The surface that this binder covers, on a tail assembly chaperone from Candidatus Kentron sp. SD, is built of helices and loops. It offers a cluster of acidic side chains bordered by aromatic rings, a nonpolar patch, and a stretch rich in arginine. The binder is a miniprotein of 69 residues, in which four strands lead through a long loop to a helix.

Target sequence: MTPEEIRSEEKEFQGDCEFYPPFLVEEFRKGREERRTREKTGKRIPYNPTKITDFLPLITNIWVISNKDYQVQYWGKQGQWGDNYMETMEEFLGDVEAVLDTSDYAVEMTLKQSEMLQKLYYMVEDFEDDPNTPDDPGYGVNDAELIKAPKWEKIRQYAKLVYEELSGDDLDAWEKSRALAKS

Starting binder: MDRYTYFFINDDGDEDYALVEEDDDFYYVYYRGELYSAHKRMPRVKGKNKPSAKIRQLVYEAILEFLRR

Backbone model:
Amino acid sequence: MTPEEIRSEEKEFQGDCEFYPPFLVEEFRKGREERRTREKTGKRIPYNPTKITDFLPLITNIWVISNKDYQVQYWGKQGQWGDNYMETMEEFLGDVEAVLDTSDYAVEMTLKQSEMLQKLYYMVEDFEDDPNTPDDPGYGVNDAELIKAPKWEKIRQYAKLVYEELSGDDLDAWEKSRALAKS
Amino acid sequence: MDRYTYFFINDDGDEDYALVEEDDDFYYVYYRGELYSAHKRMPRVKGKNKPSAKIRQLVYEAILEFLRR
């Protein structure tokens, strides 16, 4: 494969993943390399994450919770088959409970990672229990009002810290880089 | 519409497979008689029943393998 062919494939994949921050892009790339190794050896490996950094659906949802632009653009825009606050919370809260409380996933994490996930979990519960929080009738119906709440902005900011702790990404640097590429 | 078969080893250690298709806006993954869909720009997996975290991760991996084909 020539350098141009390699760069062309990377550009195509990057175009599909410019939407995602670098950690998630890299994890998609690692998944591709692991599959290629399995194909060469003929050995099949069960998918079962053993570290929190391998639990991609949870980490992706934490990124979604941190990302105001994603929420403004996608939450509640496509009816029941689109993305929304309700489904993001159902997945996030359920995944955190499975990791922290029920041990359904025997997933390794540091004390700091565990404490940050638990704090984010409680911030979301506090938001939902607050009588001043706009109602969530579900299916994205009131997502525009939910995301404007001051407590939700605090949740976005903390979710950003949780995502950065789990991923090692610098989201501010990534957003700056994306803004320069668009200009 | 191209159909792709993603072969993998399931949690029981048995060989297994999922079928992947796409249209303009969605990926579709068929596994064990169930249909899951994912919009190409929204990282949300939909199904008749709420998919478990393991199913969501399987669908995610199957789509990525399909894109690499």
């Amino acid at each position: 494969m020539t350098p141009e062919e390699i760069r062309s494939e990377e550009k195509e994949f990057q175009g599909d993943c410019e939407f995602y921050p670098p950690f998630l892009v890299e994890e998609f790339r690692k998944g591709r390399e692991e599959r290629r190794t399995r194909e060469k050896t003929g050995k099949r490996i069960p998918y079962n994450p053993t570290k929190i950094t391998d639990f991609l659906p949870l980490i992706t949802n934490i990124w979604v919770i941190s990302n105001k632009d994603y929420q403004v653009q996608y939450w509640g825009k496509q009816g029941q088959w689109g993305d929304n606050y309700m489904e993001t919370m159902e997945e996030f809260l359920g995944d955190v409970e499975a990791v922290l409380d029920t041990s359904d996933y025997a997933v390794e994490m540091t004390l700091k990672q565990s404490e940050m996930l638990q704090k984010l979990y409680y911030m979301v519960e506090d938001f939902e229990d607050d009588p001043n929080t706009p109602d969530d009738p579900g299916y994205g119906v009131n997502d525009a009002e939910l995301i404007k709440a001051p407590k939700w902005e605090k949740i976005r900011q903390y979710a950003k810290l949780v995502y950065e702790e789990l991923s090692g990404d610098d989201l501010d640097a990534w957003e700056k880089s994306r803004a320069l590429a668009k200009s | 519409m191209d159909r792709y078969t993603y072969f993998f080893i399931n949690d029981d250690g048995d060989e297994d497979y999922a079928l992947v298709e796409e249209d303009d806006d969605f990926y579709y993954v068929y596994y064990r008689g169930e249909l899951y869909s994912a919009h190409k720009r929204m990282p949300r997996v939909k199904g008749k029943n709420k998919p478990s975290a393991k199913i969501r991760q399987l669908v995610y991996e199957a789509i990525l393998e399909f894109l690499r084909r």

All structures and effects described here are computational predictions, judged at the interface rather than measured. Each round applies edits to the best binder so far, called the parent sequence.

The first round introduces Arg44Glu+Ala53Ile. Of the parent sequence and this variant, the better predicted binder is the parent, by far. Binder Arg44, in the long loop, forms salt bridges with target Asp83 and Glu91 and hydrogen bonds with Asn61 and Thr88, while Ala53, on the binder helix, rests against target Phe55 and Tyr105. The variant cannot be placed reliably on the target. A carboxylate among acids is a likely cause, though the bulkier isoleucine may contribute.

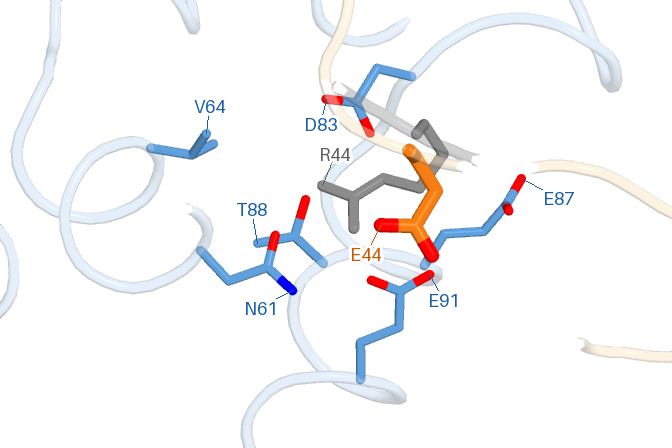
Arg44Glu, overlaid on the parent's pose near target Asn61, Asp83, Thr88 and Glu91, with the old side chain gray, the new one orange and target residues blue. The close-ups each come from a single predicted structure, whose polar contacts are dashed; the description keeps to bonds found in a majority of the models.

Round two tries Arg44Tyr+Arg68Lys. This binder is predicted to engage the target far less tightly than the parent sequence does. Tyrosine can donate a hydrogen bond but cannot replace the salt bridges of binder Arg44. The lysine keeps the charge of Arg68, which lies against target Arg32 from the end of the binder helix. No dependable binding mode emerges, again suggesting that the acidic cluster needs a positive partner.

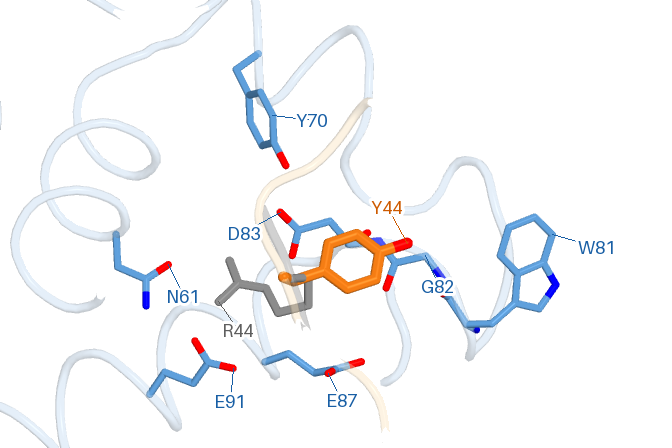
Arg44Tyr, overlaid on the parent's pose near target Tyr70, Trp81, Asp83 and Glu91.

Round three brings Phe26Leu+Arg56Ile, and the computed effect is strongly unfavorable for binding. In the parent sequence, Phe26 on the third strand touches target Trp81, and Arg56 on the helix pairs with target Glu91 and Asp95. The variant has no trustworthy placement. It gives up an aromatic ring and a complementary charge together, so either loss could be responsible.

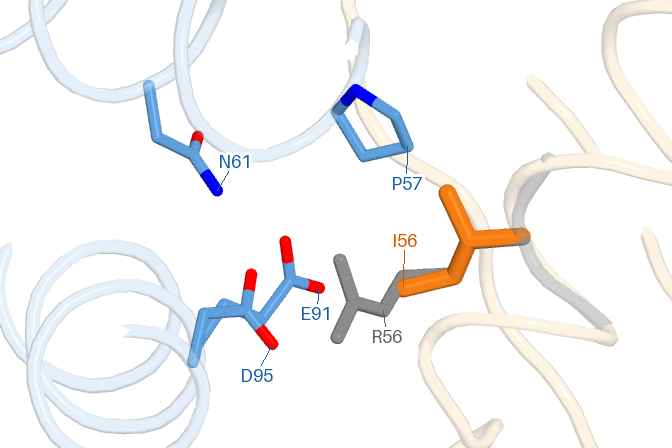
Arg56Ile, overlaid on the parent's pose beside target Pro57, Asn61, Glu91 and Asp95.

Round four tests Val45Thr+Tyr60Phe. Neither the variant nor the parent sequence is clearly the better predicted binder. Binder position 45, in the loop, only grazes target Glu91 as either valine or threonine. On the helix, Tyr60 brushes target Thr60, whereas Phe60 settles against target Phe28 and Pro57. The added nonpolar contact brings no evident net gain, and the edits are not kept.

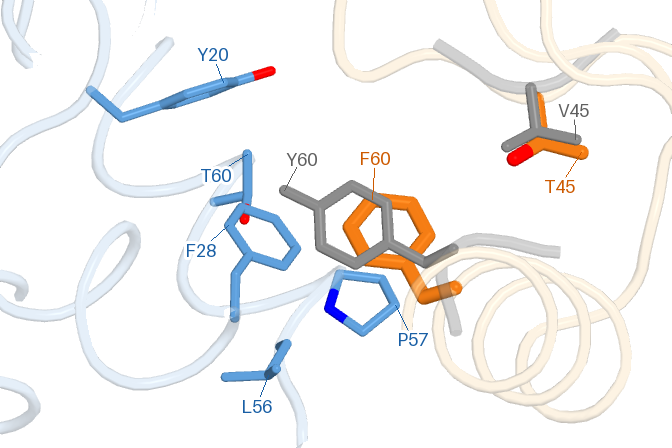
Tyr60Phe and Val45Thr, with target Tyr20, Phe28, Leu56, Pro57 and Thr60.

In round five, the binder bearing Phe7Tyr+Arg68Ala is predicted to engage the target far more tightly than the parent sequence does. On the first strand, Phe7 scarcely reaches target Arg44, but Tyr7 lies against it. Binder Ala68 gives up the arginine's contact with target Arg32, and its backbone forms a hydrogen bond with target Lys40. Better strand packing and relief of repulsion between arginines are both plausible reasons. Both edits pass into the parent sequence.

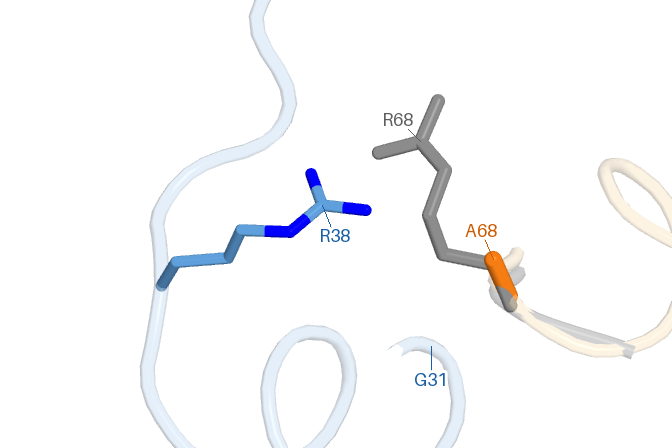
Arg68Ala near target Gly31 and Arg38, with the earlier binder overlaid on the new pose.

Round six applies Ala38Lys+Arg41Thr, with a modelled effect that is highly unfavorable for binding. Binder Ala38, on the fourth strand, lightly touches target Tyr20. Binder Arg41, in the loop, forms a salt bridge with target Glu18 and a hydrogen bond to the backbone of Gly15. Threonine is probably too short for that hydrogen bond and has no charge, while lysine may crowd the alanine's site. The variant's position is too uncertain to confirm either idea.

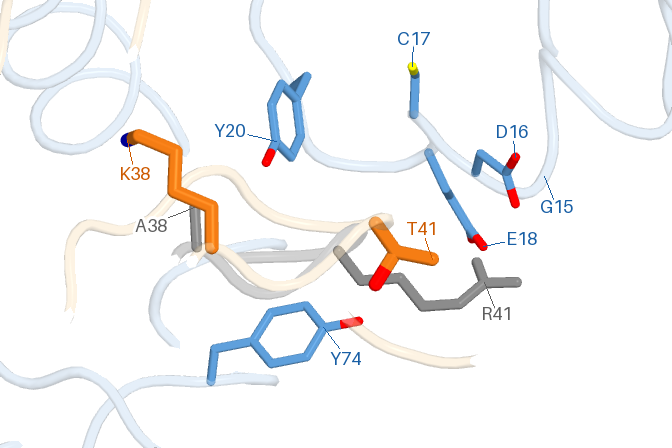
Arg41Thr and Ala38Lys, overlaid on the parent's pose near target Gly15, Glu18 and Tyr20.

Round seven makes Tyr6Met+His39Lys. Of the two sequences, the parent is expected to be much the better binder. Its Tyr6, on the first strand, skims target Ile45 and Tyr47. Its His39, on the fourth, leans on target Trp81 and makes a backbone hydrogen bond to Tyr20. No reliable complex is found for the variant. Since lysine could make the same backbone bond, the loss of one or both rings may matter more.

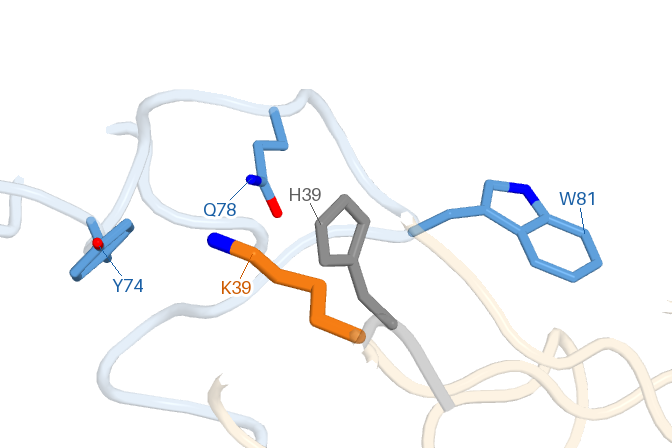
His39Lys, with target Tyr74, Gln78 and Trp81.

Round eight introduces Lys40Val+Glu61Asp. This variant is predicted to hold the target far less tightly than the parent sequence does. Binder Lys40, in the loop, has only glancing contact with target Asp16, Cys17 and Tyr20, while Glu61 on the helix meets target Tyr47. The variant finds no convincing fit. Aspartate keeps the charge but may lack the reach, and the branched valine may constrain the loop.

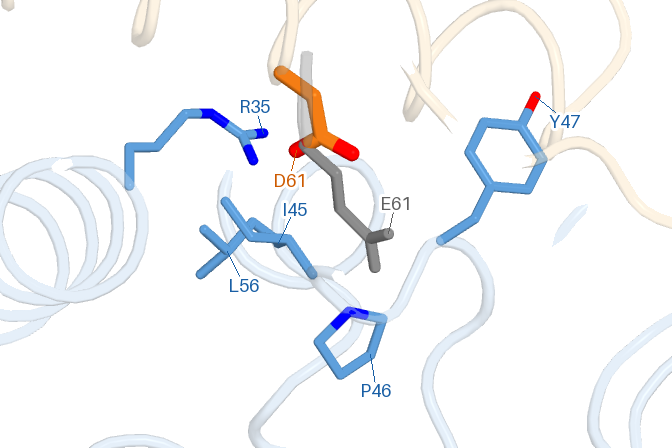
Glu61Asp, with target Arg35, Ile45, Pro46, Tyr47 and Leu56.

For Tyr7Gln+Leu67Phe, in round nine, the predicted effect on binding is strongly unfavorable. Binder Gln7 keeps the contact with target Arg44 and even adds a hydrogen bond. Near the end of the helix, Leu67 lies against target Phe28, whereas Phe67 meets target Arg32 instead. Elsewhere, binder Pro43 loses target Tyr20 and gains Val64. The new hydrogen bond apparently cannot make up for losing the tyrosine ring, the leucine's fit, or both.

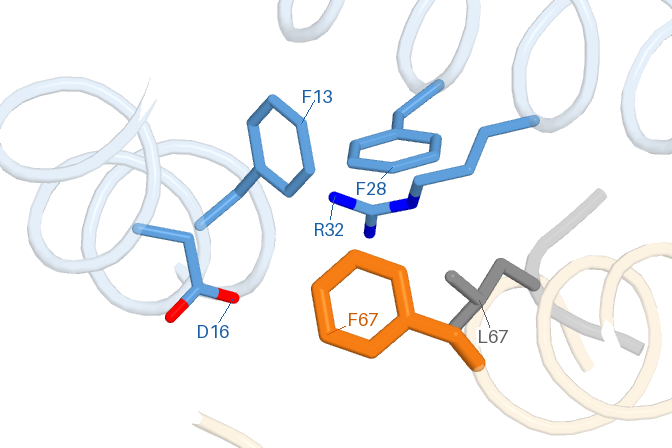
Leu67Phe, with target Phe13, Asp16, Phe28 and Arg32.

Round ten tries Glu61Gln+Arg69Glu. Between this variant and the parent sequence, the parent is the better predicted binder by a wide margin. Binder Gln61 only brushes target Tyr47 and Leu56, where glutamate sat against the tyrosine. The binder's terminal residue loses its backbone hydrogen bond to target Lys40 and just reaches Arg35. Binder Lys46 gains contacts with target Gln80 and Trp81, but these seem insufficient to offset a loosened helix and the separation of binder Pro43 from target Tyr20.

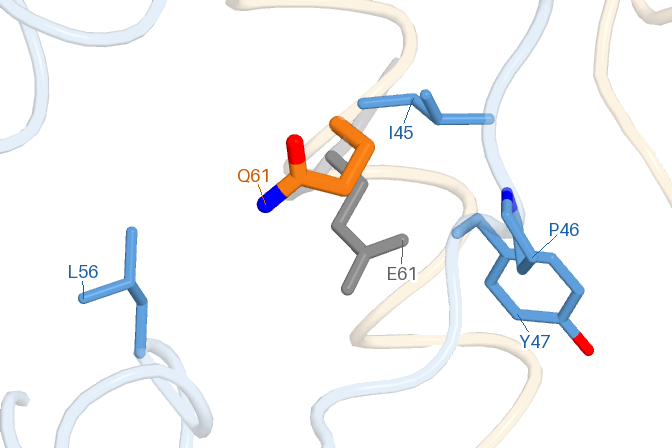
Glu61Gln, with target Ile45, Pro46, Tyr47 and Leu56.

In round eleven, the binder bearing Lys46Gln+Gln57Leu is expected to engage the target much less tightly than the parent sequence does. Binder Lys46, in the loop, pairs with target Glu87 and donates hydrogen bonds to the backbone of Gly79 and Gly82. Binder Gln57, on the helix, nestles among target Pro49, Phe55, Leu56 and Pro57 and bonds to the backbone of Asp54 and Leu56. Removing both the lysine's charge and this amide may explain why the variant cannot be positioned with confidence.

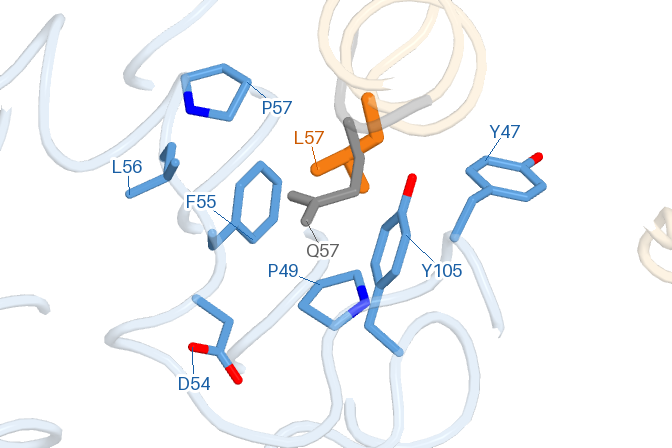
Gln57Leu, with target Pro49, Asp54, Phe55, Leu56 and Pro57.

Round twelve brings Phe8Met+Lys46Arg, and the computed effect is strongly favorable for binding. Met8, on the first strand, contacts target Tyr47 as phenylalanine did. Binder Arg46 retains the salt bridge to target Glu87, bonds to the backbone of Trp81 and Gly82, and lies against Trp81, an arrangement that suits a flat guanidinium group. Binder Ile9 also gains a backbone hydrogen bond with target Tyr47, although binder Glu61 loses touch with that residue. The benefit may come from the strand, the loop or both, and the two edits join the parent sequence.

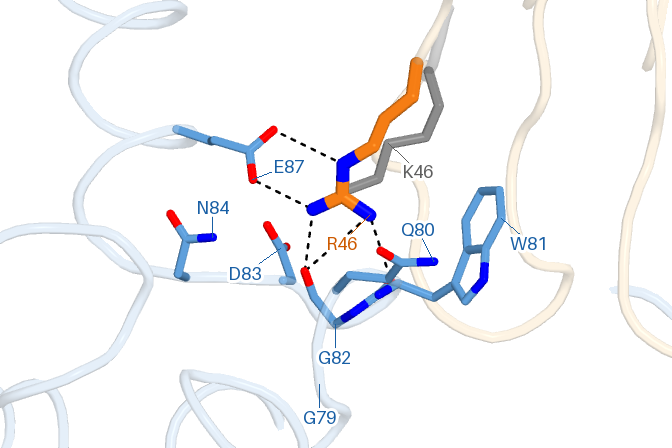
Lys46Arg, with target Gly79, Trp81, Gly82 and Glu87.

Round thirteen tests Met8Phe+Glu61Asp. Of the two, the parent sequence is by far the better predicted binder. Its Met8 touches target Tyr47, and its Glu61 now forms a salt bridge with target Arg35 and rests on Leu56. The variant has no dependable placement. Earlier parents accommodated Phe8, so suspicion falls on the shorter aspartate, although that edit is not tested alone.

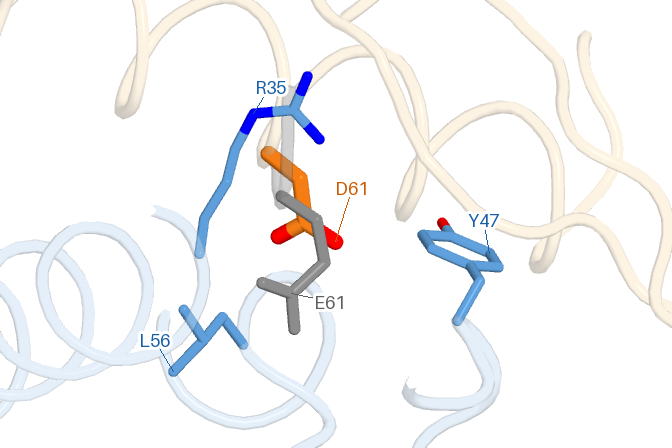
Glu61Asp, with target Arg35, Tyr47 and Leu56.

Round fourteen makes Ile9Lys+Arg69Tyr. The resulting binder is predicted to engage far less tightly than the parent sequence. Binder Ile9 lies along target Arg44, Ile45 and Pro46 and pairs backbone to backbone with Ile45 and Tyr47. Lys9 keeps only the contact with target Arg44, and the binder shifts, parting its Met8 from target Tyr47. Tyr69 loses the terminal arginine's faint contacts with target Arg36 and Glu39. A positive charge beside a target arginine plausibly unsettles the strand pairing.

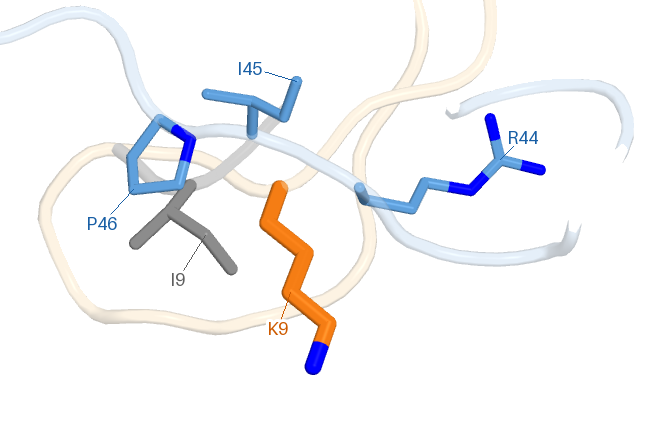
Ile9Lys, with target Arg44, Ile45 and Pro46.

For Ser37Glu+Arg56Gln, in round fifteen, the modelled effect on binding is highly unfavorable. Binder Ser37, on the fourth strand, has no consistent target contact, whereas binder Arg56 rests on target Pro57 and bridges to Glu91 and Asp95. No reliable complex results. As with isoleucine at position 56, the missing charge is a likely cause, though the added glutamate may do harm of its own.

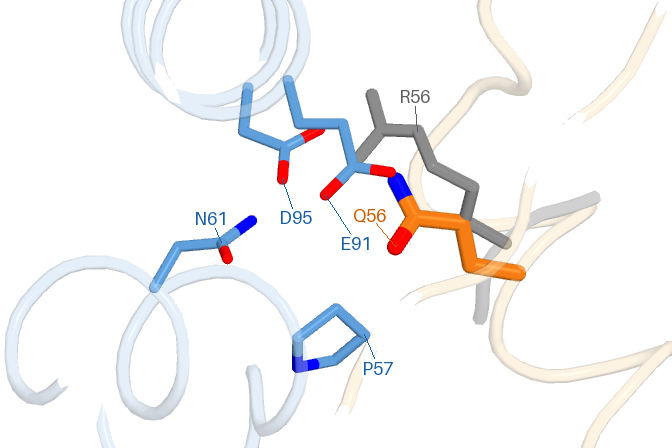
Arg56Gln, with target Pro57, Asn61, Glu91 and Asp95.

Round sixteen introduces Ile9Glu+Leu64Ala. Of the variant and the parent sequence, the parent is expected to bind far better. Binder Glu9 loses the isoleucine's packing and backbone pairing and merely grazes target Tyr47. On the helix, Ala64 meets target Phe28 in place of the leucine's scattered light contacts, while binder Arg46 lets go of target Trp81. With either charge at position 9 accompanying a large loss, nonpolar shape appears to be what this site needs.

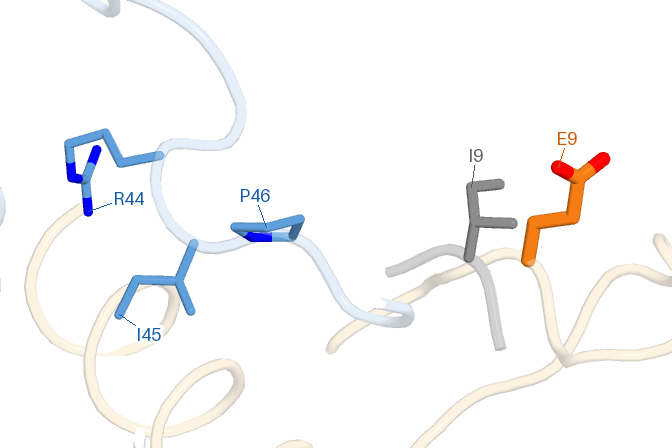
Ile9Glu, with target Arg44, Ile45 and Pro46.

In round seventeen, the binder bearing Val45Ala+Leu64Met is predicted to hold the target much less tightly than the parent sequence does. Binder Val45 only skims target Glu91, and binder Leu64 lightly touches target Phe13, Leu24, Glu27, Arg35 and Leu56. Yet the variant cannot be placed reliably, a result these slight contacts do not explain.

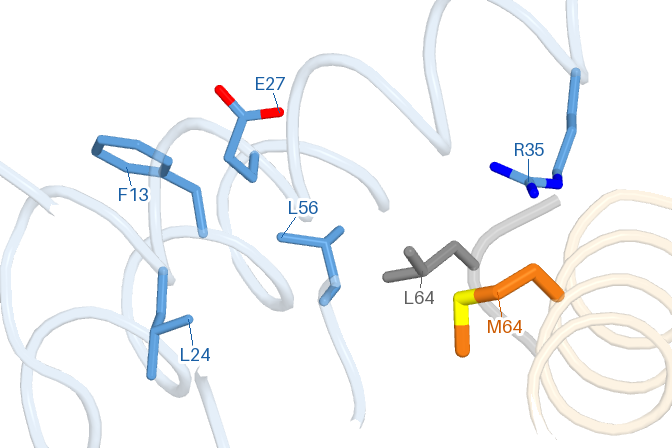
Leu64Met, with target Phe13, Leu24, Glu27, Arg35 and Leu56.

The best design overall carries Phe7Tyr+Phe8Met+Lys46Arg+Arg68Ala and is predicted to bind far better than the starting binder.

Final sequence: MDRYTYYMINDDGDEDYALVEEDDDFYYVYYRGELYSAHKRMPRVRGKNKPSAKIRQLVYEAILEFLAR

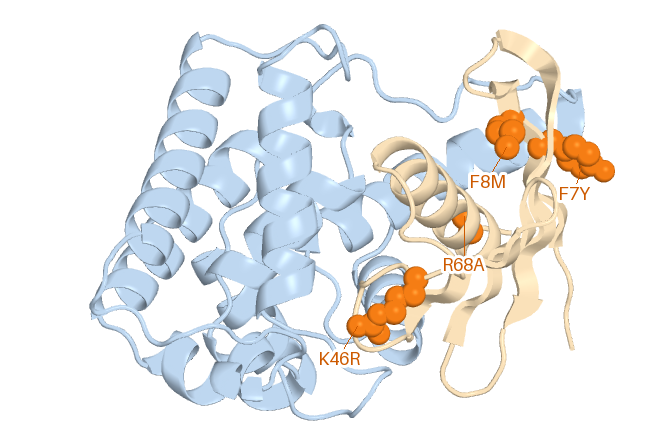
The final complex, with the target pale blue, the binder pale orange and the side chains that differ from the start as orange spheres.

The predictions favor a binder that meets the target's acidic cluster with arginines: position 44 for target Asp83 and Glu91, position 46 for Glu87 and the nearby Trp81, and position 56 for Glu91 and Asp95. Beside them, binder Met42 and Pro43 supply nonpolar contact with the target's tyrosines. On the first strand, the favored set is Tyr7, Met8 and Ile9, with the isoleucine's backbone paired to target Ile45 and Tyr47. On the helix, it is Gln57 to bond with the target backbone, Glu61 and Glu65 facing target Arg35, and Leu67 and a small Ala68 against target Phe28.

Because the edits come in pairs, preferences at single positions remain inferences. Threonine at binder position 45 together with phenylalanine at 60 appears tolerated. The predictions argue against removing the positive charges at 41, 44, 46 or 56, placing a charge at 9, or shortening or neutralizing Glu61, and they warn against assuming that a residue with little target contact is free to change.